# Designing a minibinder against mannose-6-phosphate isomerase

Target, mannose-6-phosphate isomerase: MIPKINLDNKLKEIEKPWSPIEVARINEYVIRMALFNGEYHWHKHTNEDELFYVYRGSIVIQLRDFPDIVLHEGEMALVPRGVEHCPKALEPSYVLMFEPAVLKSKGD

Starting minibinder, 80 residues: SLNERLLAELAKHFPPKTVALVRESLPPMTSAQVQALLDIARELGRGEVTKKRVIRALLEVMAEARQEHRERQRAEARHQ

Computed backbone of the complex, before any changes:
């Protein structure tokens, strides 16, 4: 049986901000979901792109050398490898990240 | 100050953690930018907009102001 994934059920597994869970795996890529609340830390992923999709809420992806990206529910943006960023959410927001499985959430 | 009036208005409607995050995050903004946010926050108090709309406005205006501040800093550095 191929299981269906319901994101409203998956998000209930998340207990604290900035603690991604695995939603699905697609070969060497993974879809993770995290609760964004407050300000993360500045970091980058030297060798990995990271696609952010806002399932619920709104966030800003603060960028070191580019204009910030504000994402509302249903919007997405790809942060290219090597780009230093710091996500922030003013209220609890659930965000999907499509990324290589080897990507380390805290950065490298 | 106009920033303190904005923060006071937000405090009527949002948890202290949200207000603290805004306070810590405020970039240098023009009076027009702060007034626009204050107006939207007051509309929330009158039931004219949602908390979601206010959060959206905060994120958008603060991002714009942060970029403007960065551009100003870069221009100043070029004149040293």
């Amino acid at each position: 049986m191929i299981p269906k994934i319901n994101l409203d059920n998956k998000l209930k597994e998340i207990e604290k901000p900035w603690s991604p869970i695995e939603v699905a795996r697609i070969n060497e890529y993974v879809i993770r979901m995290a609760l964004f609340n407050g300000e993360y830390h500045w970091h980058k992923h030297t060798n990995e792109d990271e696609l952010f999709y806002v399932y619920r809420g709104s966030i800003v992806i603060q960028l070191r050398d580019f204009p910030d990206i504000v994402l509302h529910e249903g919007e997405m943006a790809l942060v290219p490898r090597g780009v230093e960023h710091c996500p922030k959410a003013l209220e609890p927001s659930y965000v999907l990240m499509f990324e290589p499985a080897v990507l380390k959430s805290k950065g490298d | 100050s106009l920033n303190e009036r904005l923060l006071a208005e937000l405090a009527k409607h949002f948890p202290p953690k949200t207000v603290a995050l805004v306070r810590e995050s405020l970039p240098p903004m023009t009076s027009a930018q702060v007034q626009a946010l204050l107006d939207i926050a007051r509309e929330l108090g009158r039931g004219e907009v949602t908390k979601k709309r206010v959060i959206r406005a905060l994120l958008e205006v603060m991002a714009e102001a942060r970029q403007e501040h960065r551009e100003r800093q870069r221009a100043e550095a070029r004149h040293q």

The site combined target strands, bearing Ser58 to Val60, Leu63, Val70, His72 and Lys88, with loops bearing Gly38, Arg64, Phe66 to Asp68, Glu73, Leu90 and Glu91. The binder approached it with helices 2 and 4. All structures and binding effects described here were computed, not measured.

Each trial made several substitutions in the binder and was compared with the template, the best design up to that point. Residues belong to the binder unless identified as the target's.

## Trial 1

Ile55 to Tyr, Leu59 to Thr, Glu60 to Tyr and Arg66 to Gly, all in helix 4, made predicted binding much weaker. No reliable pose emerged. Leu59 had nestled against target Ser58, Ile59, Val60, Val70 and Leu90, a largely nonpolar patch that the smaller threonine would probably cover poorly. Polar bonds from Glu60 and Arg66 were also given up.

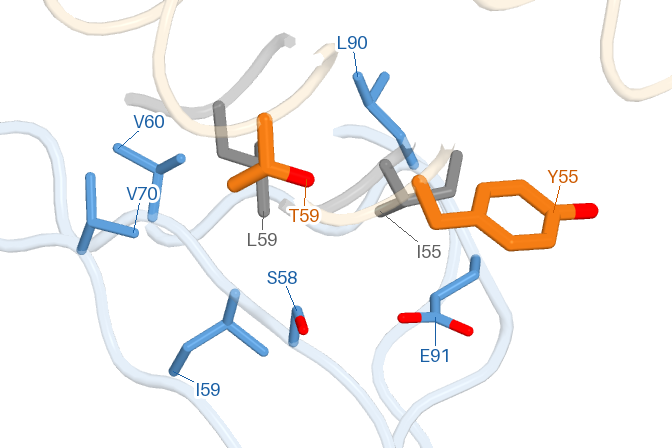
Leu59 to Thr and Ile55 to Tyr near target Val60, Val70, Leu90 and Glu91, with old side chains gray, new ones orange and target residues blue. The close-ups each come from a single predicted structure, whose polar contacts are dashed; some don't hold up in repeat predictions, and the text doesn't count them.

## Trial 2

With Lys17 to Arg, Leu59 to Gln, Glu60 to Lys and Arg70 to Gly, computed binding fell sharply. Gln59 hydrogen-bonded to target Ser58 but no longer rested against target Ile59 or Val70. Lys60 lacked glutamate's hydrogen bond to target His72, and Gly70 lost arginine's hold on the target backbone and Asp68. One new polar bond apparently could not offset these losses.

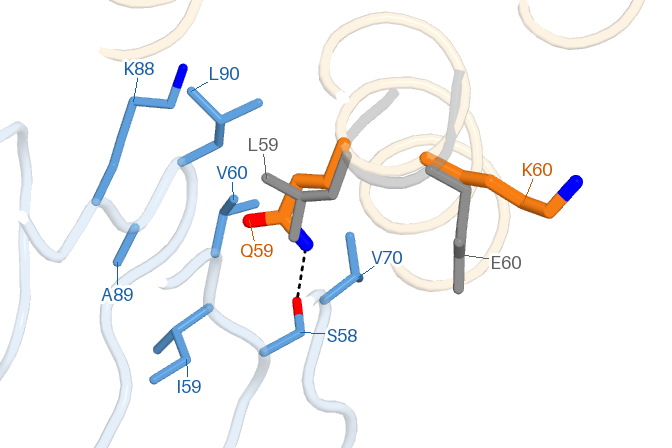
Leu59 to Gln and Glu60 to Lys beside target Ser58, Val60, Val70 and Leu90.

## Trial 3

Phe14 to Ala, Thr18 to Val and Glu60 to Leu underperformed badly in silico. Valine lacks the hydroxyl with which Thr18, in helix 2, had bonded to the backbone of target Leu90. Leu60 still lay against target Val70 but could not hydrogen-bond to His72 beside it. Both nonpolar replacements thus removed polar anchors, a plausible cause.

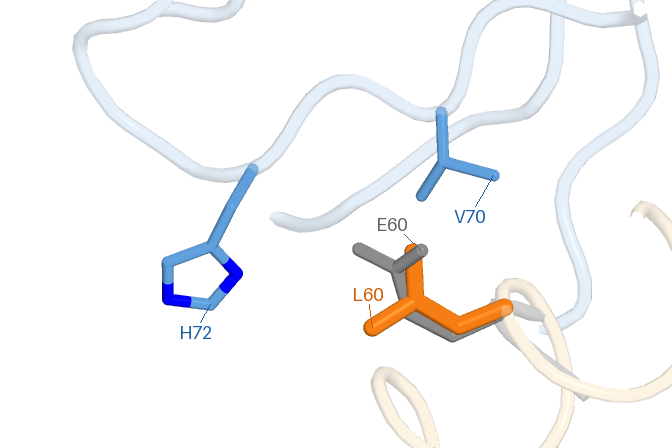
Glu60 to Leu with target Val70 and His72.

## Trial 4

Predicted affinity was far lower after Phe14 to Trp, Arg56 to His and Leu58 to Gly. The complex could not be modelled with confidence. Arg56 had leaned on target His72, and Leu58 on target Leu90. Glycine offers no side chain for such contact and may also have loosened helix 4.

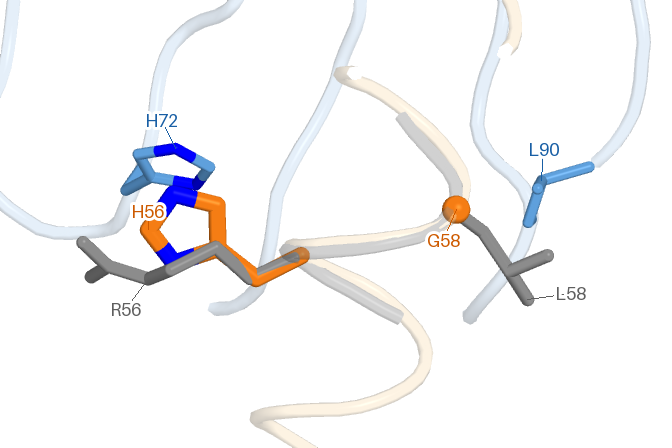
Arg56 to His and Leu58 to Gly near target His72 and Leu90.

## Trial 5

Lys52 to Asn, Arg56 to Glu and Arg66 to Met were predicted to be strongly deleterious, leaving the pose uncertain. Lys52 and Arg66 had formed salt bridges with target Glu73 and Asp68, respectively. Stripping positive charge from a helix facing these acids probably spoiled the electrostatic match.

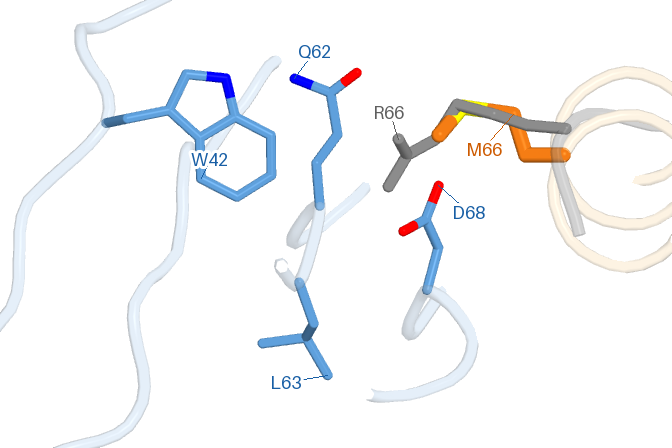
Arg66 to Met, overlaid on the template's pose, near target Trp42, Leu63 and Asp68.

## Trial 6

Phe14 to Leu, Leu21 to Val and Arg66 to Ala lowered computed binding. Val21 preserved leucine's contacts with target Gly38 and Leu90, and loop position 14 stayed off the interface. The clearest loss was at Ala66, which could neither pair with target Asp68 nor bond to the backbone of target Leu63.

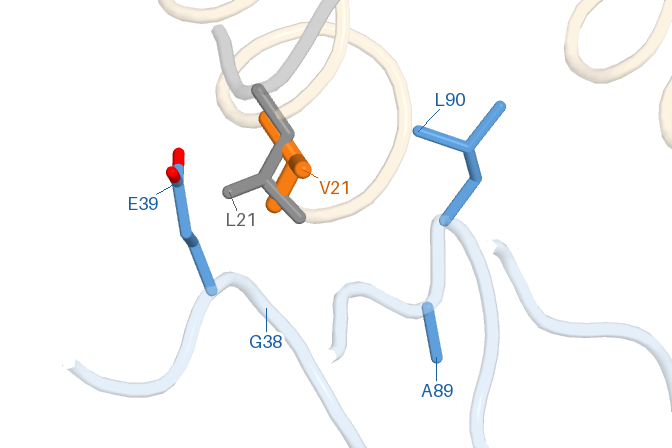
Leu21 to Val against target Gly38 and Leu90.

## Trial 7

Glu43 to Ala in helix 3, with Ala57 to Glu and Glu68 to Arg in helix 4, was predicted to be neutral. None of these positions engaged the target before or after, which may explain why their charges could change. The starting design remained the template.

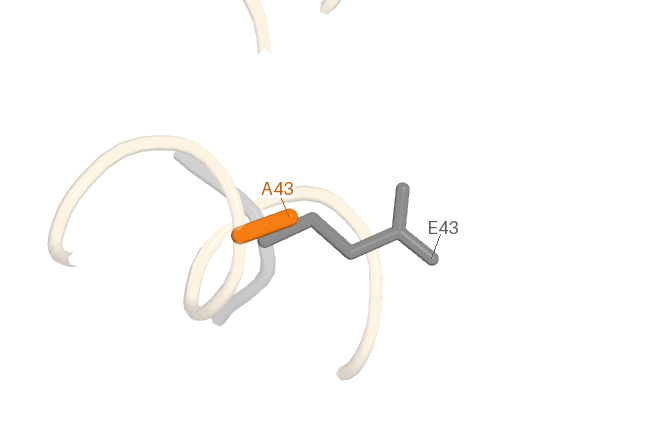
Glu43 to Ala, with no target residue near enough to draw.

## Trial 8

Pro28 to Glu, Ile40 to Leu and Met62 to Glu outperformed the template in silico. Met62 had made no lasting target contact, whereas Glu62 formed a salt bridge with target Lys88. Positions 28 and 40 stayed off the interface. Elsewhere, Thr18 settled against target Leu90 as Val22 eased away, and Glu24 neared the like-charged target Glu39. The bridge may have helped, but its effect was not isolated. All three substitutions entered the template.

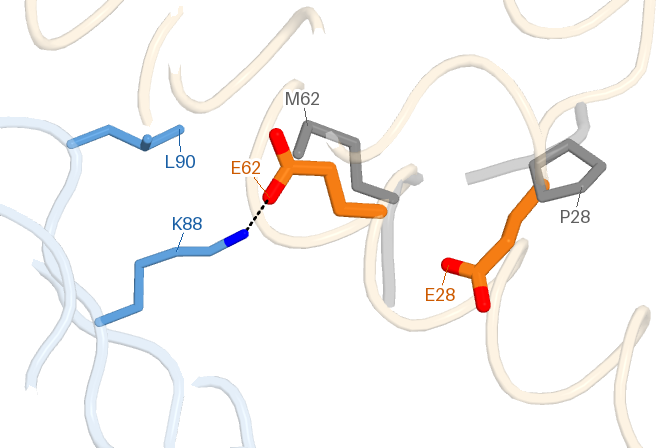
Met62 to Glu and Pro28 to Glu, with target Lys88 and Leu90.

## Trial 9

Leu21 to Gln, Arg56 to Leu and Arg70 to Ile gave much lower predicted affinity. No dependable pose was found. Glutamine brought a polar group to where Leu21 had covered target Gly38 and Leu90, while isoleucine could not reproduce Arg70's hydrogen bond to the backbone of target Phe66. Either might have contributed.

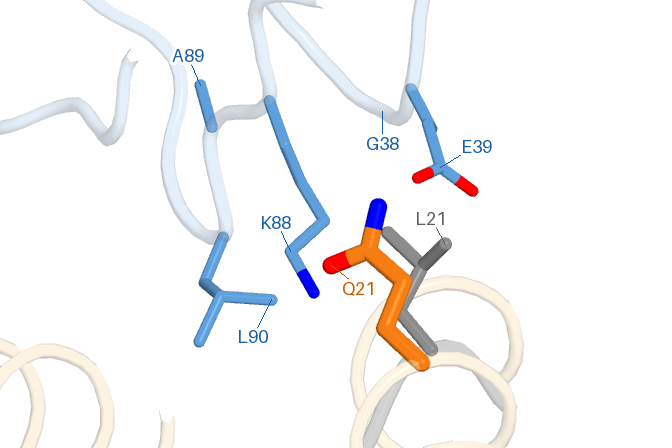
Leu21 to Gln, superimposed on the template's pose, near target Gly38, Lys88 and Leu90.

## Trial 10

Computed binding dropped steeply with Leu21 to Pro, Val22 to Ala, Glu24 to Ile and Glu62 to Gln. The binder's placement became uncertain. Proline may have distorted helix 2 where it met target Leu90, and Gln62 lacked the charge to pair with target Lys88. Any relief from removing Glu24's charge near target Glu39 was not enough.

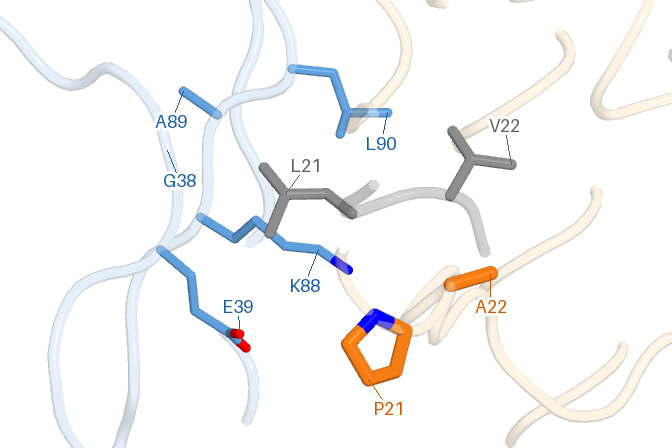
Leu21 to Pro and Val22 to Ala, laid onto the template's pose, near target Gly38 and Leu90.

## Trial 11

Val22 to Leu, Lys52 to Arg and Arg66 to Met left predicted binding far weaker. Leu22 gained contact with target Leu90, and Arg52 restored a salt bridge to target Glu73 that had lapsed in the template. However, Met66 only grazed target Asp68, and Leu58 slipped off target Leu90. Arg70 picked up bonds like those Arg66 had made, apparently without compensating.

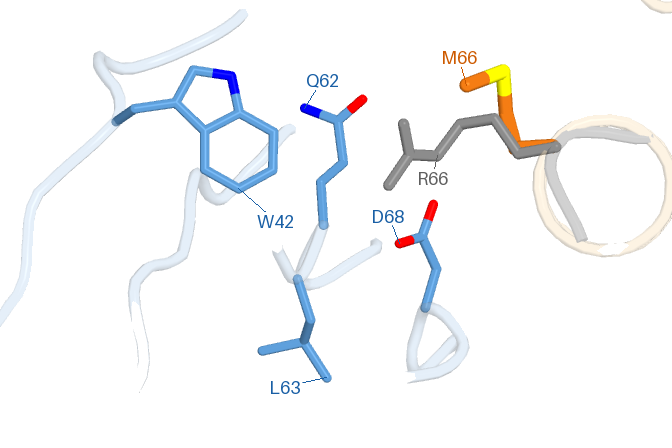
Arg66 to Met beside target Leu63 and Asp68.

## Trial 12

Leu21 to Asn, Ala63 to Lys and Arg66 to Gly were predicted to be highly deleterious. Asn21 hydrogen-bonded to target Asn37 and the backbone of target Ala89 and Leu90, while Lys63 reached the backbone of target Asp68. Yet Gly66 lost arginine's contacts, and Thr18 and Ile55 no longer lay snugly against target Leu90. New hydrogen bonds, which must compete with water, may have been a poor exchange.

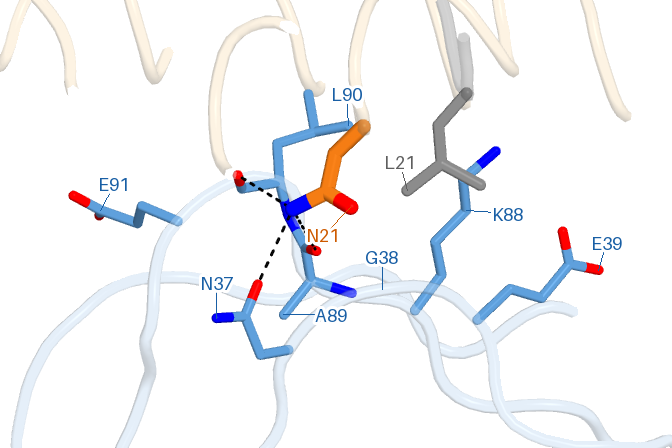
Leu21 to Asn among target Asn37, Ala89 and Leu90.

## Trial 13

Lys17 to Arg, Leu58 to Met and Ala63 to Phe greatly underperformed in silico, yielding no trustworthy pose. Lys17 had bonded to the backbone of target Asn37, and Leu58 had touched target Leu90. Ala63 had sat just beside target Asp68 and Val70, where a rigid ring might not fit, though the contacts did not establish a cause.

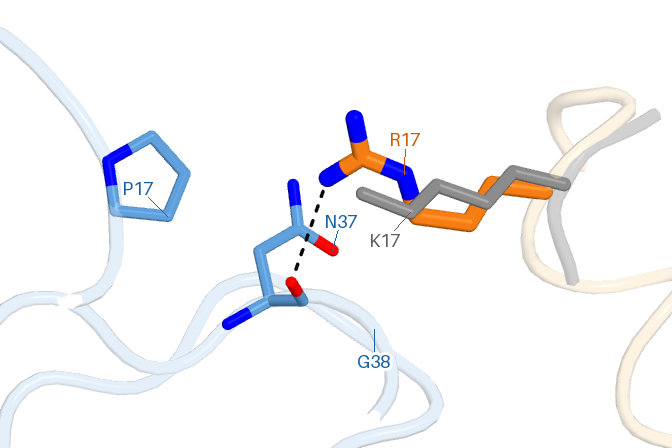
Lys17 to Arg near target Asn37 and Gly38.

## Trial 14

After Ile55 to Leu, Arg56 to Glu and Arg66 to Trp, predicted affinity was much lower. Leu55 kept target Glu91 but lost target Leu90, while Glu56 still lay against target His72. Trp66 merely brushed target Asp68, suggesting that bulk could not replace arginine's charge and hydrogen bonding. Leu59 also drew away from target Val70.

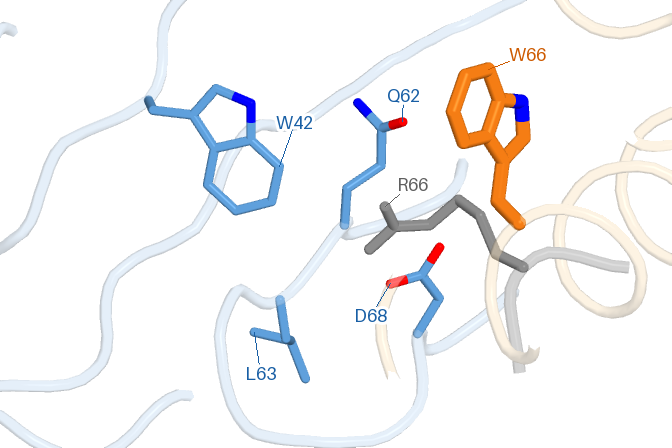
Arg66 to Trp near target Trp42, Leu63 and Asp68.

## Trial 15

Lys17 to Gln, Ala57 to Glu, Glu64 to Ala and His69 to Tyr raised computed binding. Gln17 gave up lysine's bond to the backbone of target Asn37, and the other three made no steady contact. Arg70 regained hydrogen bonds to the backbone of target Leu63 and Arg64. Helix 4 may have sat better, but the substituted residues' own contacts did not explain the gain. All four were carried into the template.

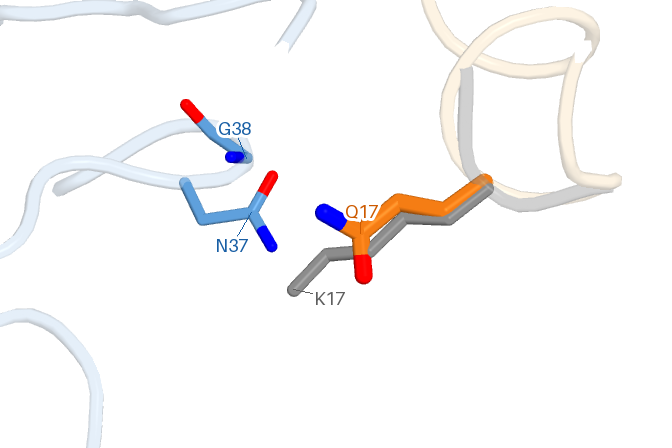
Lys17 to Gln beside target Asn37 and Gly38.

## Trial 16

Thr18 to Val, Leu21 to Glu, Lys52 to Asn and Ile55 to Ala made predicted binding far weaker, and the pose was unresolved. Thr18, Leu21 and Ile55 had all gathered around target Leu90. Removing a hydroxyl, adding a charge and shrinking a side chain there probably undermined that cluster, while Asn52 could not keep the salt bridge to target Glu73.

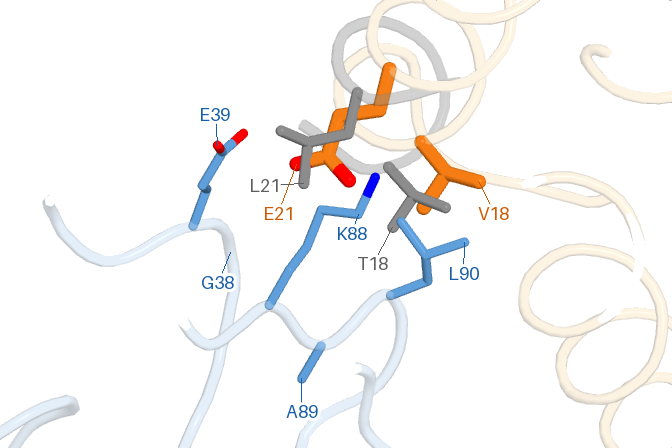
Leu21 to Glu and Thr18 to Val near target Gly38, Glu39 and Leu90.

## Trial 17

Arg56 to Gly, Leu58 to Ala and Glu60 to Lys sent computed binding sharply down. Gly56 and Lys60 retained only glancing contact with target His72, and glutamate's hydrogen bond to it vanished. Ala58 scarcely reached target Leu90. Val22 moved in against that leucine, but seemingly could not make up for the looser fit of helix 4.

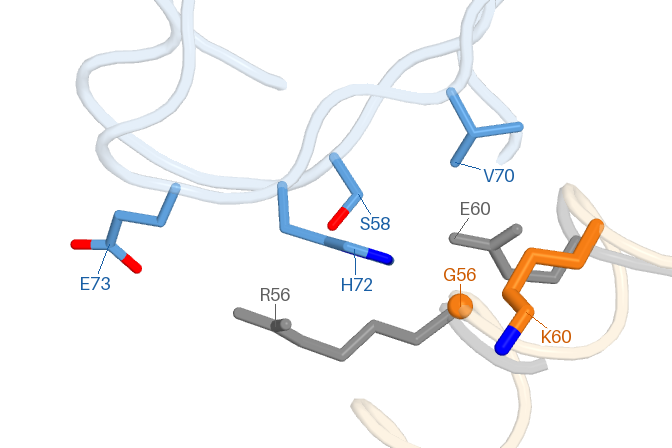
Glu60 to Lys and Arg56 to Gly near target Val70, His72 and Glu73.

## Trial 18

Pro16 to Ala, Leu40 to Val and Glu62 to Met left predicted affinity essentially unchanged, and the template was kept. Positions 16 and 40 remained off the interface. Met62 traded the salt bridge with target Lys88 for nonpolar contact with that lysine and target Leu90. The bridge therefore appeared replaceable, a reason not to credit it alone for trial 8.

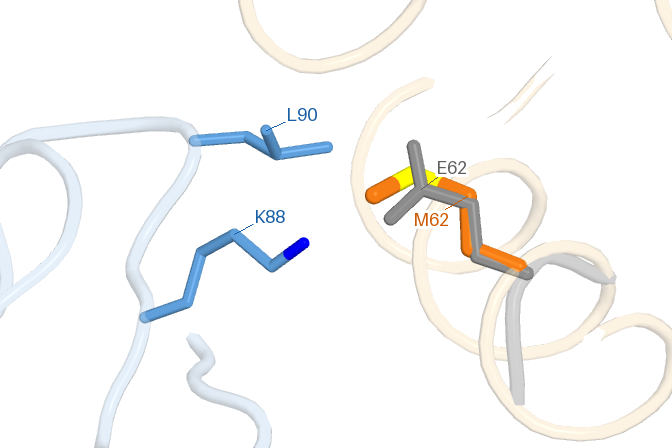
Glu62 to Met with target Lys88 and Leu90.

## Trial 19

Leu59 to Asp, Arg66 to Tyr and Gln67 to Asn were predicted to be severely deleterious. No credible pose resulted. Aspartate would put a charge on the nonpolar patch around target Val60, probably at a high cost in lost hydration. Tyrosine could not form a salt bridge with target Asp68, and asparagine might fall short of target Pro67, which Gln67 had touched.

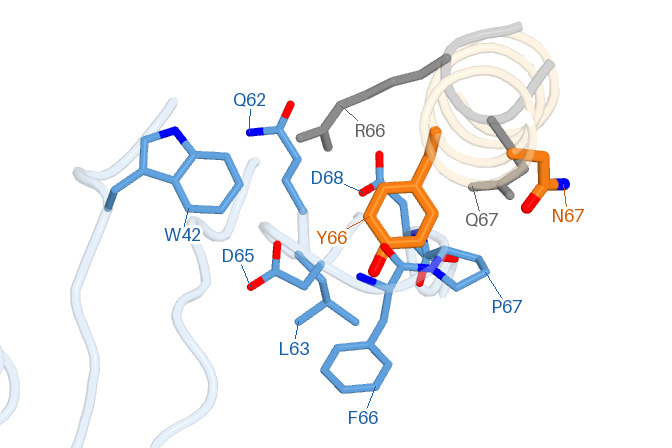
Arg66 to Tyr and Gln67 to Asn, overlaid on the template's pose, near target Trp42, Pro67 and Asp68.

## The final design

The best design came from trial 15 and carried Lys17 to Gln, Pro28 to Glu, Ile40 to Leu, Ala57 to Glu, Met62 to Glu, Glu64 to Ala and His69 to Tyr. Its predicted binding was far stronger than the starting design's, and its interface was modelled with confidence.

Final sequence: SLNERLLAELAKHFPPQTVALVRESLPEMTSAQVQALLDLARELGRGEVTKKRVIRELLEVEAAARQEYRERQRAEARHQ

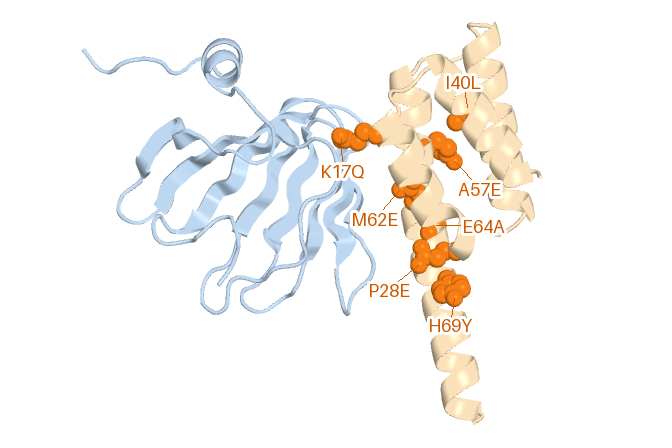
The final complex, with the target pale blue, the binder pale orange and side chains that differ from the start as orange spheres.

## What the predictions favor

Because substitutions came in groups, individual preferences remain inferences. The predictions favored aliphatic side chains at the center: Leu59 on the target patch around Val60 and Val70, and Leu21, Ile55 and Leu58 around target Leu90, with Thr18's hydroxyl bonding to its backbone.

Around that center, they favored long side chains with matched polarity: Lys52 opposite target Glu73, Arg56 and Glu60 at target His72, Arg66 at target Asp68, and Arg70 along the target backbone at Leu63, Arg64 and Phe66. Position 62, facing target Lys88, accepted glutamate or methionine.

The changes to avoid were polar or smaller residues in the nonpolar center, glycine or proline at helical contact positions, and any loss of Glu60 or Arg66. Predicted gains came from designs that kept these anchors and varied the positions around them.